Scientist: The target is a putative N-acetylmuramoyl-L-alanine amidase from Selenomonadales.

Target sequence: MVHIIETNLNFASMLARDSTRRLIIHHTGGSAGDDFSAKELHIIHGGQGWAGIGYHLVIRKDGSVERGRPIWARGAHSVSGNHDSIGIHVCGNFELEETPIAQVESLFGVCADLCRQYGLAPADIIGHRDQDATACPGQELYALLPQIRKQVQQN

Starting minibinder: QDDAYADDVLGNFSTEEILEVMLRFAISEYEENKEKGKMTEEEAIAMLLSMLENFLRNRRFPLRQ

A model of the two together, with the target as the first chain:
């Protein structure tokens, strides 16, 4: 069971998610090595006019998992997927850097737990680019998703 | 929906903290996107100013504080 660090963030009114059919994996983009916390992403998304951080979970460069948006809420992380997915943000720019082992292990643990909790299949773990027109979550992290799915299937 | 924020979304953060994070984000976005020819300096500044405008509209600002 992956430990989630609770963040006590304030949100404007949000809609409940319609269903949970997918886990959508994101990265930050930006500079290589960026390690924005859930609190910092909340400031950024709040500054952009959203109810608060749009991702449900944030995986820091050291592998720590932080709570973002409440798990029941509709996200603000995928134009076409917000209504039926959980958004998982992995800090970094995976067009520019490798994904540290700590982040890979935490991503696997988060995905395994959520697939079990919501009755999802490994195939339901997708990159943002599988849902919308984007390069997110970056090629290096995207290329790891088949191995994550295989490990979730064997778990 | 914004001014119905009974709970100030950014109310737990100091102004300095908010500005520092917004600036760091804008710089990070600019650095990534200028190499691809996707963002000019003017566009990065406009993004930062838009975020600051949203913050100021939604933050109670004490008079003479």

Every structure and binding outcome discussed here is a computational prediction, not a measurement.

What does A4G/N12Q/K34A do?

Colleague: The predicted effect is positive, and this mutant becomes the working design. In the binder's N-terminal loop, N12 only grazes target N10, whereas the longer Q12 hydrogen-bonds to the backbone of target N8 and N10. That may explain the gain, since binder positions 4 and 34 make no lasting contact.

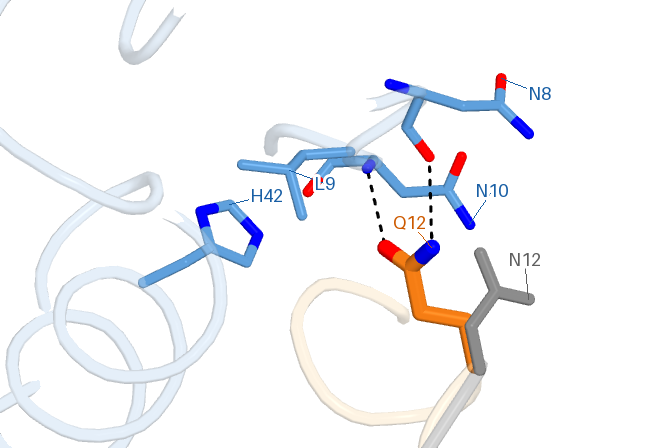
N12Q near target N8, N10 and H42, with the old side chain gray, the new one orange and target residues blue. In every panel, a dashed line is a polar contact in that particular model; the text goes by what most predictions agree on, which may be fewer bonds.

Scientist: What about V9W/L10Y/R24V?

Colleague: The modelled interface deteriorates sharply, so the working design stays. W9 gains hydrogen bonds, but its loop neighbor Y10 loses leucine's packing against target I43 and G46. In the binder's first helix, V24 cannot keep arginine's salt bridge to target E40.

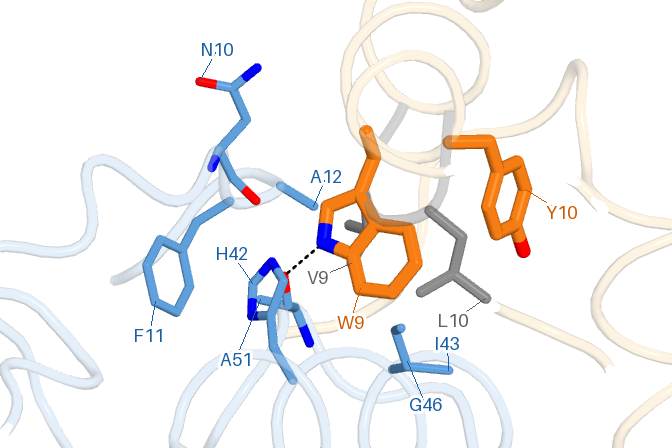
V9W/L10Y beside target H42, I43, G46 and A51.

Scientist: And E17Q/M22F/E31D?

Colleague: The predicted effect is strongly negative. The original first-helix residues meet target K39, I43 and S31, respectively. The mutant cannot be placed reliably, so contacts cannot identify the cause.

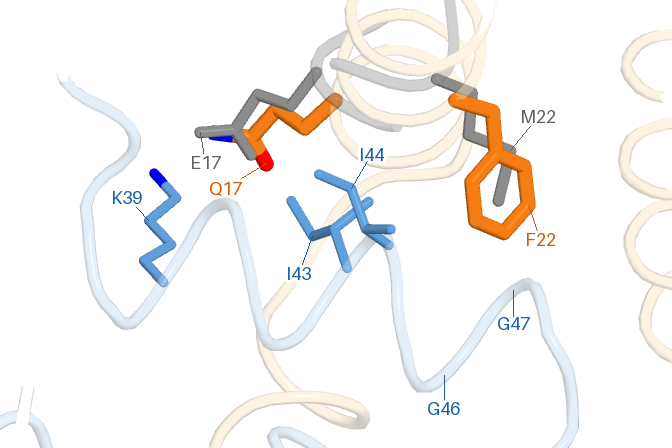
M22F/E17Q laid onto the earlier design's pose, near target K39 and I43.

Scientist: How does E17D/V21Y/S50Q fare?

Colleague: The modelled interface deteriorates greatly, again with no dependable placement. Binder V21 normally sits against target E40, I43 and I44, where tyrosine may be too bulky, though the other mutations could contribute.

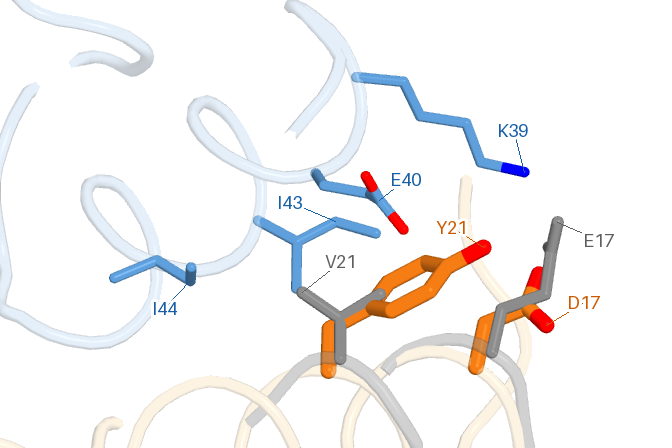
V21Y/E17D with target K39, E40, I43 and I44.

Scientist: What happens with V9P/F13Y/E32A?

Colleague: The modelled interface improves, and these mutations join the working design. P9 gains a backbone hydrogen bond to target H42 and may stiffen the loop. Y13 preserves phenylalanine's contacts. A32 still touches target G30 but gives up hydrogen bonds to it and target N93, suggesting those are dispensable.

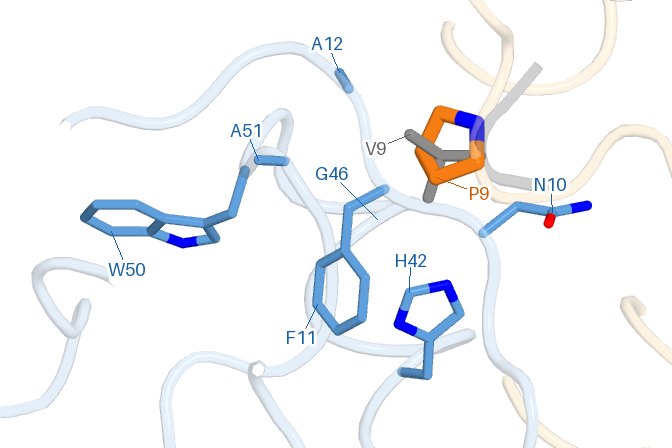
V9P near target A12, H42 and A51.

Scientist: And Y5D/D7K/E29Q/N58R?

Colleague: The predicted effect is positive, making this the working design. Binder K7 lies against target N10 and pairs backbone to backbone with target F11 and A12, which D7 only brushed. Binder Q29 hydrogen-bonds to the backbone of target T28, and binder A6 settles against target A12 and S13. D5 and R58 make little or no contact, so the new hydrogen bonds are the likelier explanation.

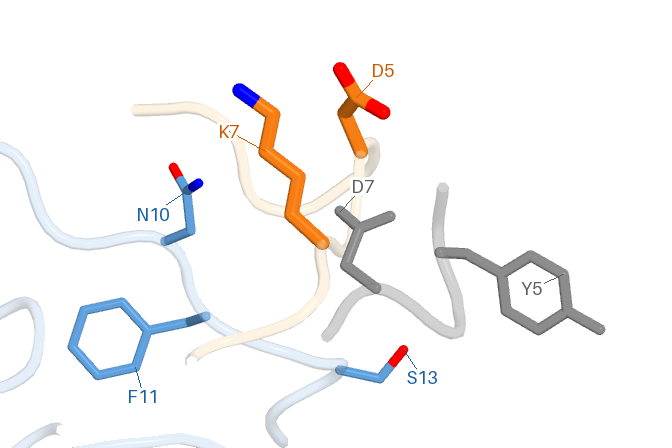
D7K/Y5D beside target N10, F11 and S13.

Scientist: What comes of L10I/S28I/R58N?

Colleague: A large negative effect is predicted. Binder I10 loses target I43, perhaps because isoleucine branches differently from leucine. In the first helix, I28 adds packing but lacks the hydroxyl that bonded to target S31 and D34.

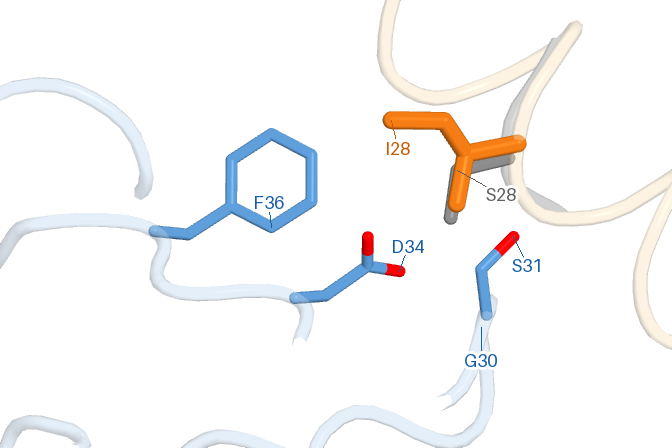
S28I among target G30, S31, D34 and F36.

Scientist: How about D3Y/E17D/F25Y?

Colleague: The predicted effect is roughly neutral, and the working design is retained. Y25 keeps an aromatic ring against target F36 and I44, while Y3 keeps target W72 and adds A16. The shorter D17 loses the salt bridge to target K39, which may be minor or compensated for.

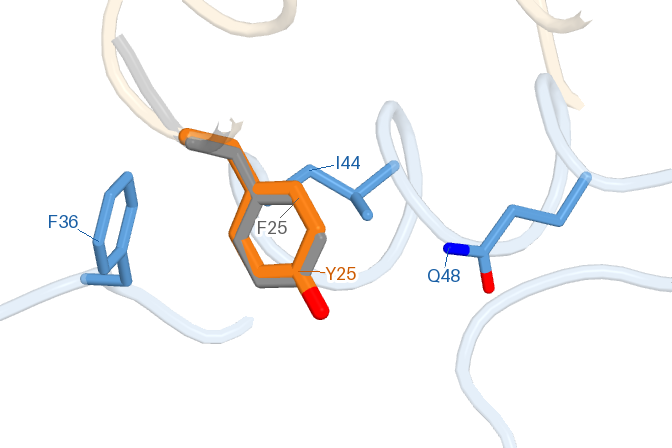
F25Y near target F36, I44 and Q48.

Scientist: And D8E/F25Q/S50G?

Colleague: The modelled interface deteriorates. Binder Q25 still meets target I44 but loses F36, and a polar amide probably suits that hydrophobic patch poorly. Binder positions 8 and 50 had only glancing contacts to begin with.

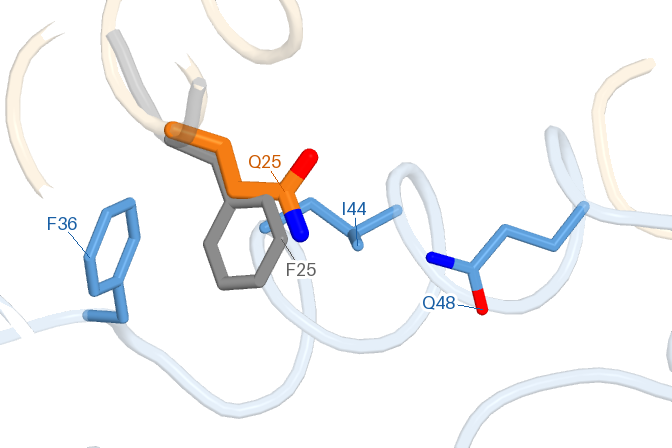
F25Q near target F36, I44 and Q48.

Scientist: What does Q1E/L10E/E17Q/R58K give?

Colleague: Its predicted effect is strongly negative. E10 puts a charge where leucine met target I43 and G46, and that packing disappears. Q17 loses the salt bridge to target K39, and the loop's backbone bond to target F11 goes too. A new hydrogen bond from K58 to target G46 apparently cannot compensate.

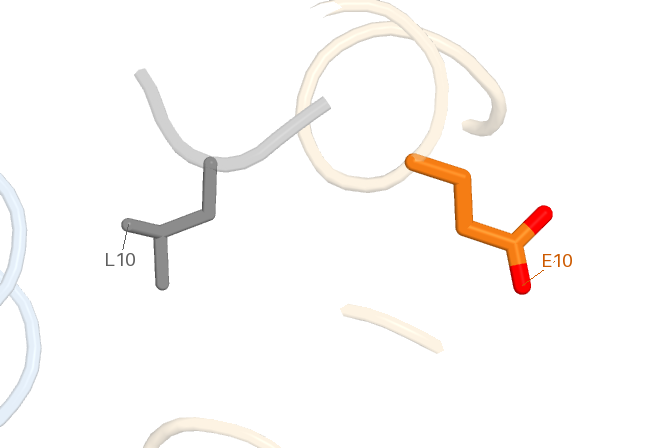
L10E, with the old binder laid onto the new pose.

Scientist: And K7L/P9L/M22S?

Colleague: Here the modelled interface deteriorates. L7 loses the backbone pairing with target F11 and A12, and L9 loses the hydrogen bond to target H42. Binder D2 and D3 find new contacts, suggesting that the loop rearranges into a less favorable position.

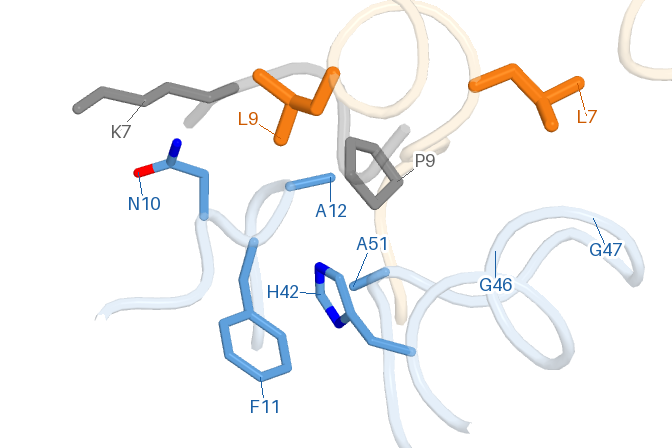
P9L/K7L with target N10, F11, A12 and H42.

Scientist: How does R24M/S28A/S50D compare?

Colleague: The modelled interface deteriorates severely. M24 and A28 both touch target F36, but the salt bridge to target E40 and the hydrogen bonds to target S31 and D34 vanish. Nonpolar contact seems a poor substitute beside these acidic residues.

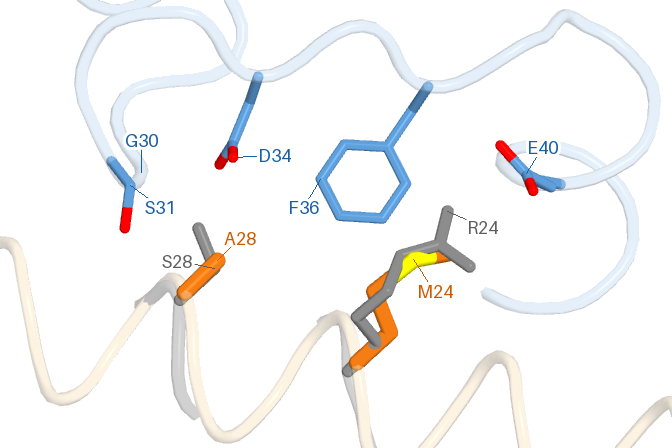
S28A/R24M beside target S31, D34, F36 and E40.

Scientist: What about A6T/K7N/M51V/R58K?

Colleague: The predicted effect is very negative. T6 and N7 merely skim the target loop that their predecessors held through packing and backbone bonds. On the binder's second helix, the shorter V51 no longer reaches target G47 and Q48.

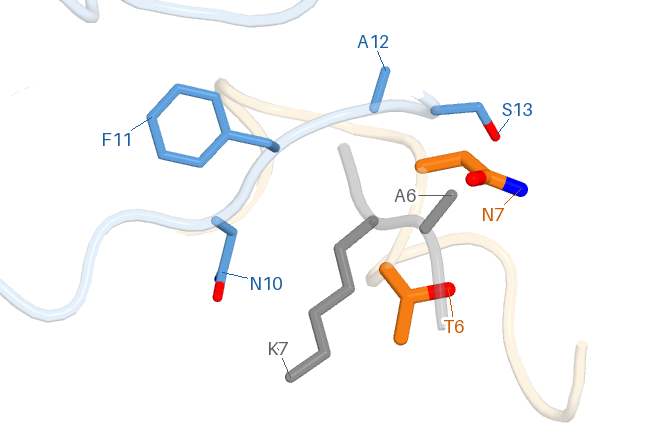
K7N/A6T alongside target N10, F11, A12 and S13.

Scientist: And Q1N/Y13R/R24Q/E31T?

Colleague: The modelled interface deteriorates greatly. R13 brings a positive charge close to target K39, probably causing repulsion. Q24 also forfeits the salt bridge to target E40, and T31 the hydrogen bond to target S31.

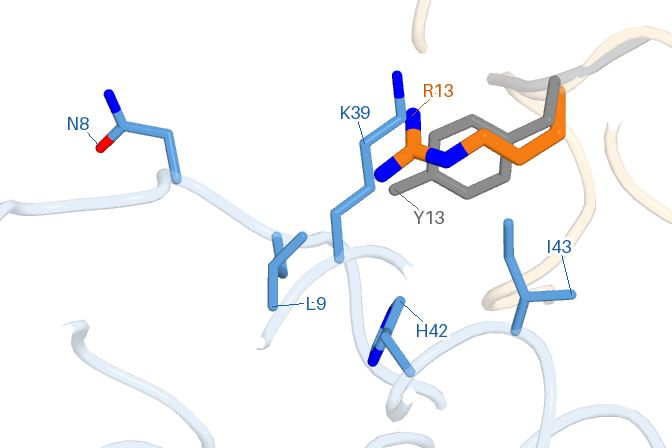
Y13R near target K39, H42 and I43.

Scientist: What happens with Q1I/Y13L/F25M/Q29L?

Colleague: The predicted effect is negative. L13 keeps target I43 but loses K39, and L29 cannot make glutamine's hydrogen bond to target T28. M25 retains target F36 and I44 and adds T28, so contacts show no clear loss there.

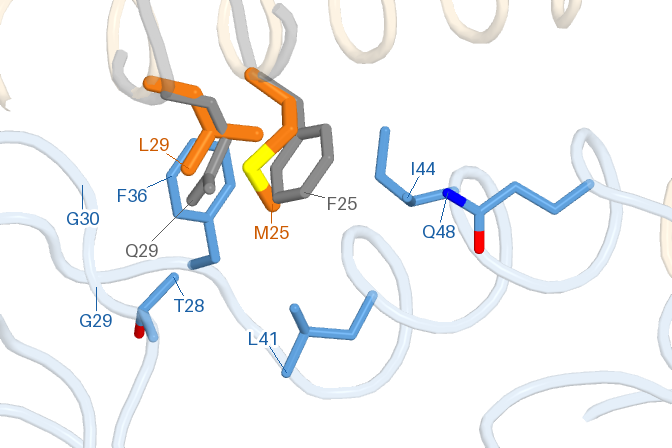
F25M/Q29L with target T28, G29, F36 and I44.

Scientist: How about L10P/G11P/V21I?

Colleague: The modelled interface deteriorates sharply. The binder shifts, P10 loses target I43 and G46, and nearby loop contacts fall away. I21 keeps valine's partners, so distortion of the loop by the added prolines seems the likelier cause.

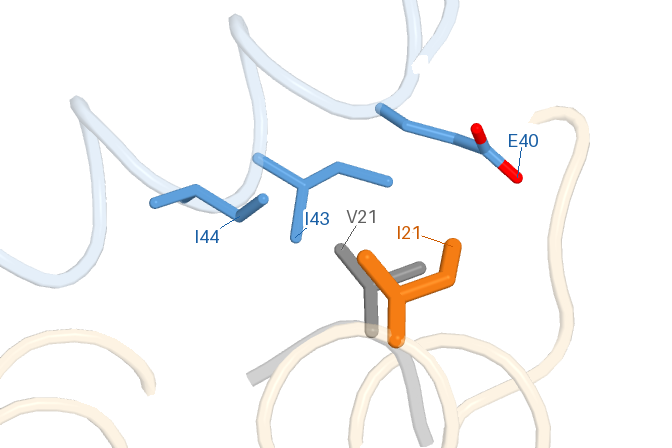
V21I beside target E40, I43 and I44.

Scientist: And Q1L/K7W/R24L/N54Y?

Colleague: A strongly negative effect is predicted. W7 loses the backbone pairing with target F11 and A12, and L24 loses the salt bridge to target E40. On the second helix, Y54 trades a hydrogen bond to the backbone of target G47 for packing against it and G49.

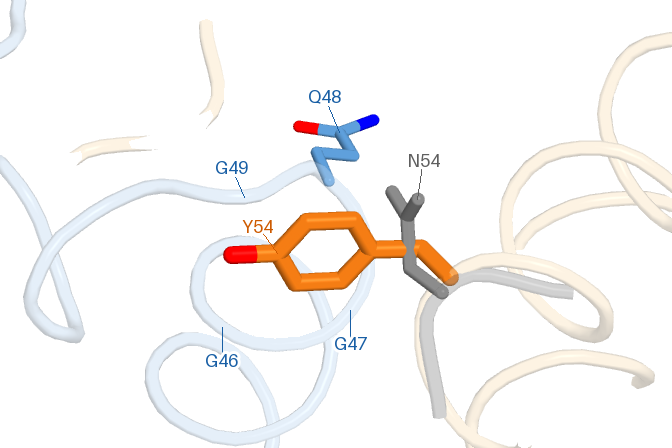
N54Y near target G46, G47, Q48 and G49.

Scientist: Which design comes out best overall?

Colleague: The working design combining A4G/N12Q/K34A, V9P/F13Y/E32A and Y5D/D7K/E29Q/N58R. Its interface is confidently modelled and greatly improved over the start.

Final sequence: QDDGDAKDPLGQYSTEEILEVMLRFAISQYEANAEKGKMTEEEAIAMLLSMLENFLRRRRFPLRQ

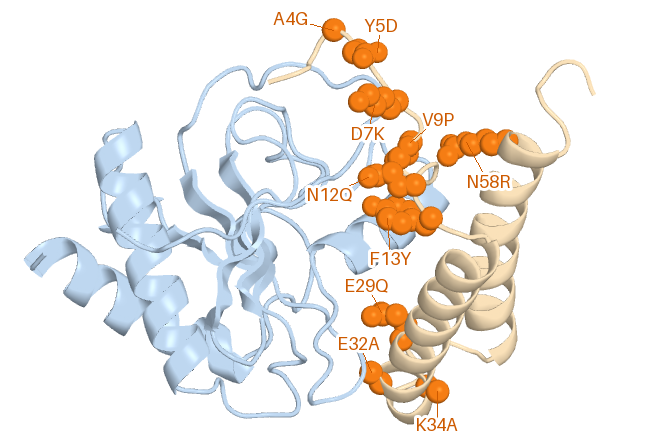
The final complex, with the target pale blue, the binder pale orange and side chains that differ from the start as orange spheres.

Scientist: What does this target want from a binder?

Colleague: The mutations come in groups, so individual roles are inferred. The predictions favor a binder loop lying along target N8 to S13, with a small A6, backbone pairing at K7 and a hydrogen-bonding Q12, while P9 meets target H42.

They also favor hydrophobic cover for target F36, I43 and I44, supplied by binder L10, Y13, I18, V21 and an aromatic ring at position 25. Around that patch, they favor binder R24 paired with target E40, the small hydroxyl of binder S28 beside target S31 and D34, and polar side chains at binder positions 29 and 31. From the second helix, M51 and N54 meet the target around G47.

The changes to avoid are replacing binder L10, even with isoleucine, removing the charge of R24, making position 28 nonpolar, putting a positive charge at position 13 beside target K39, and disturbing the loop's backbone pairing. Each appears only in mutants predicted to fare worse.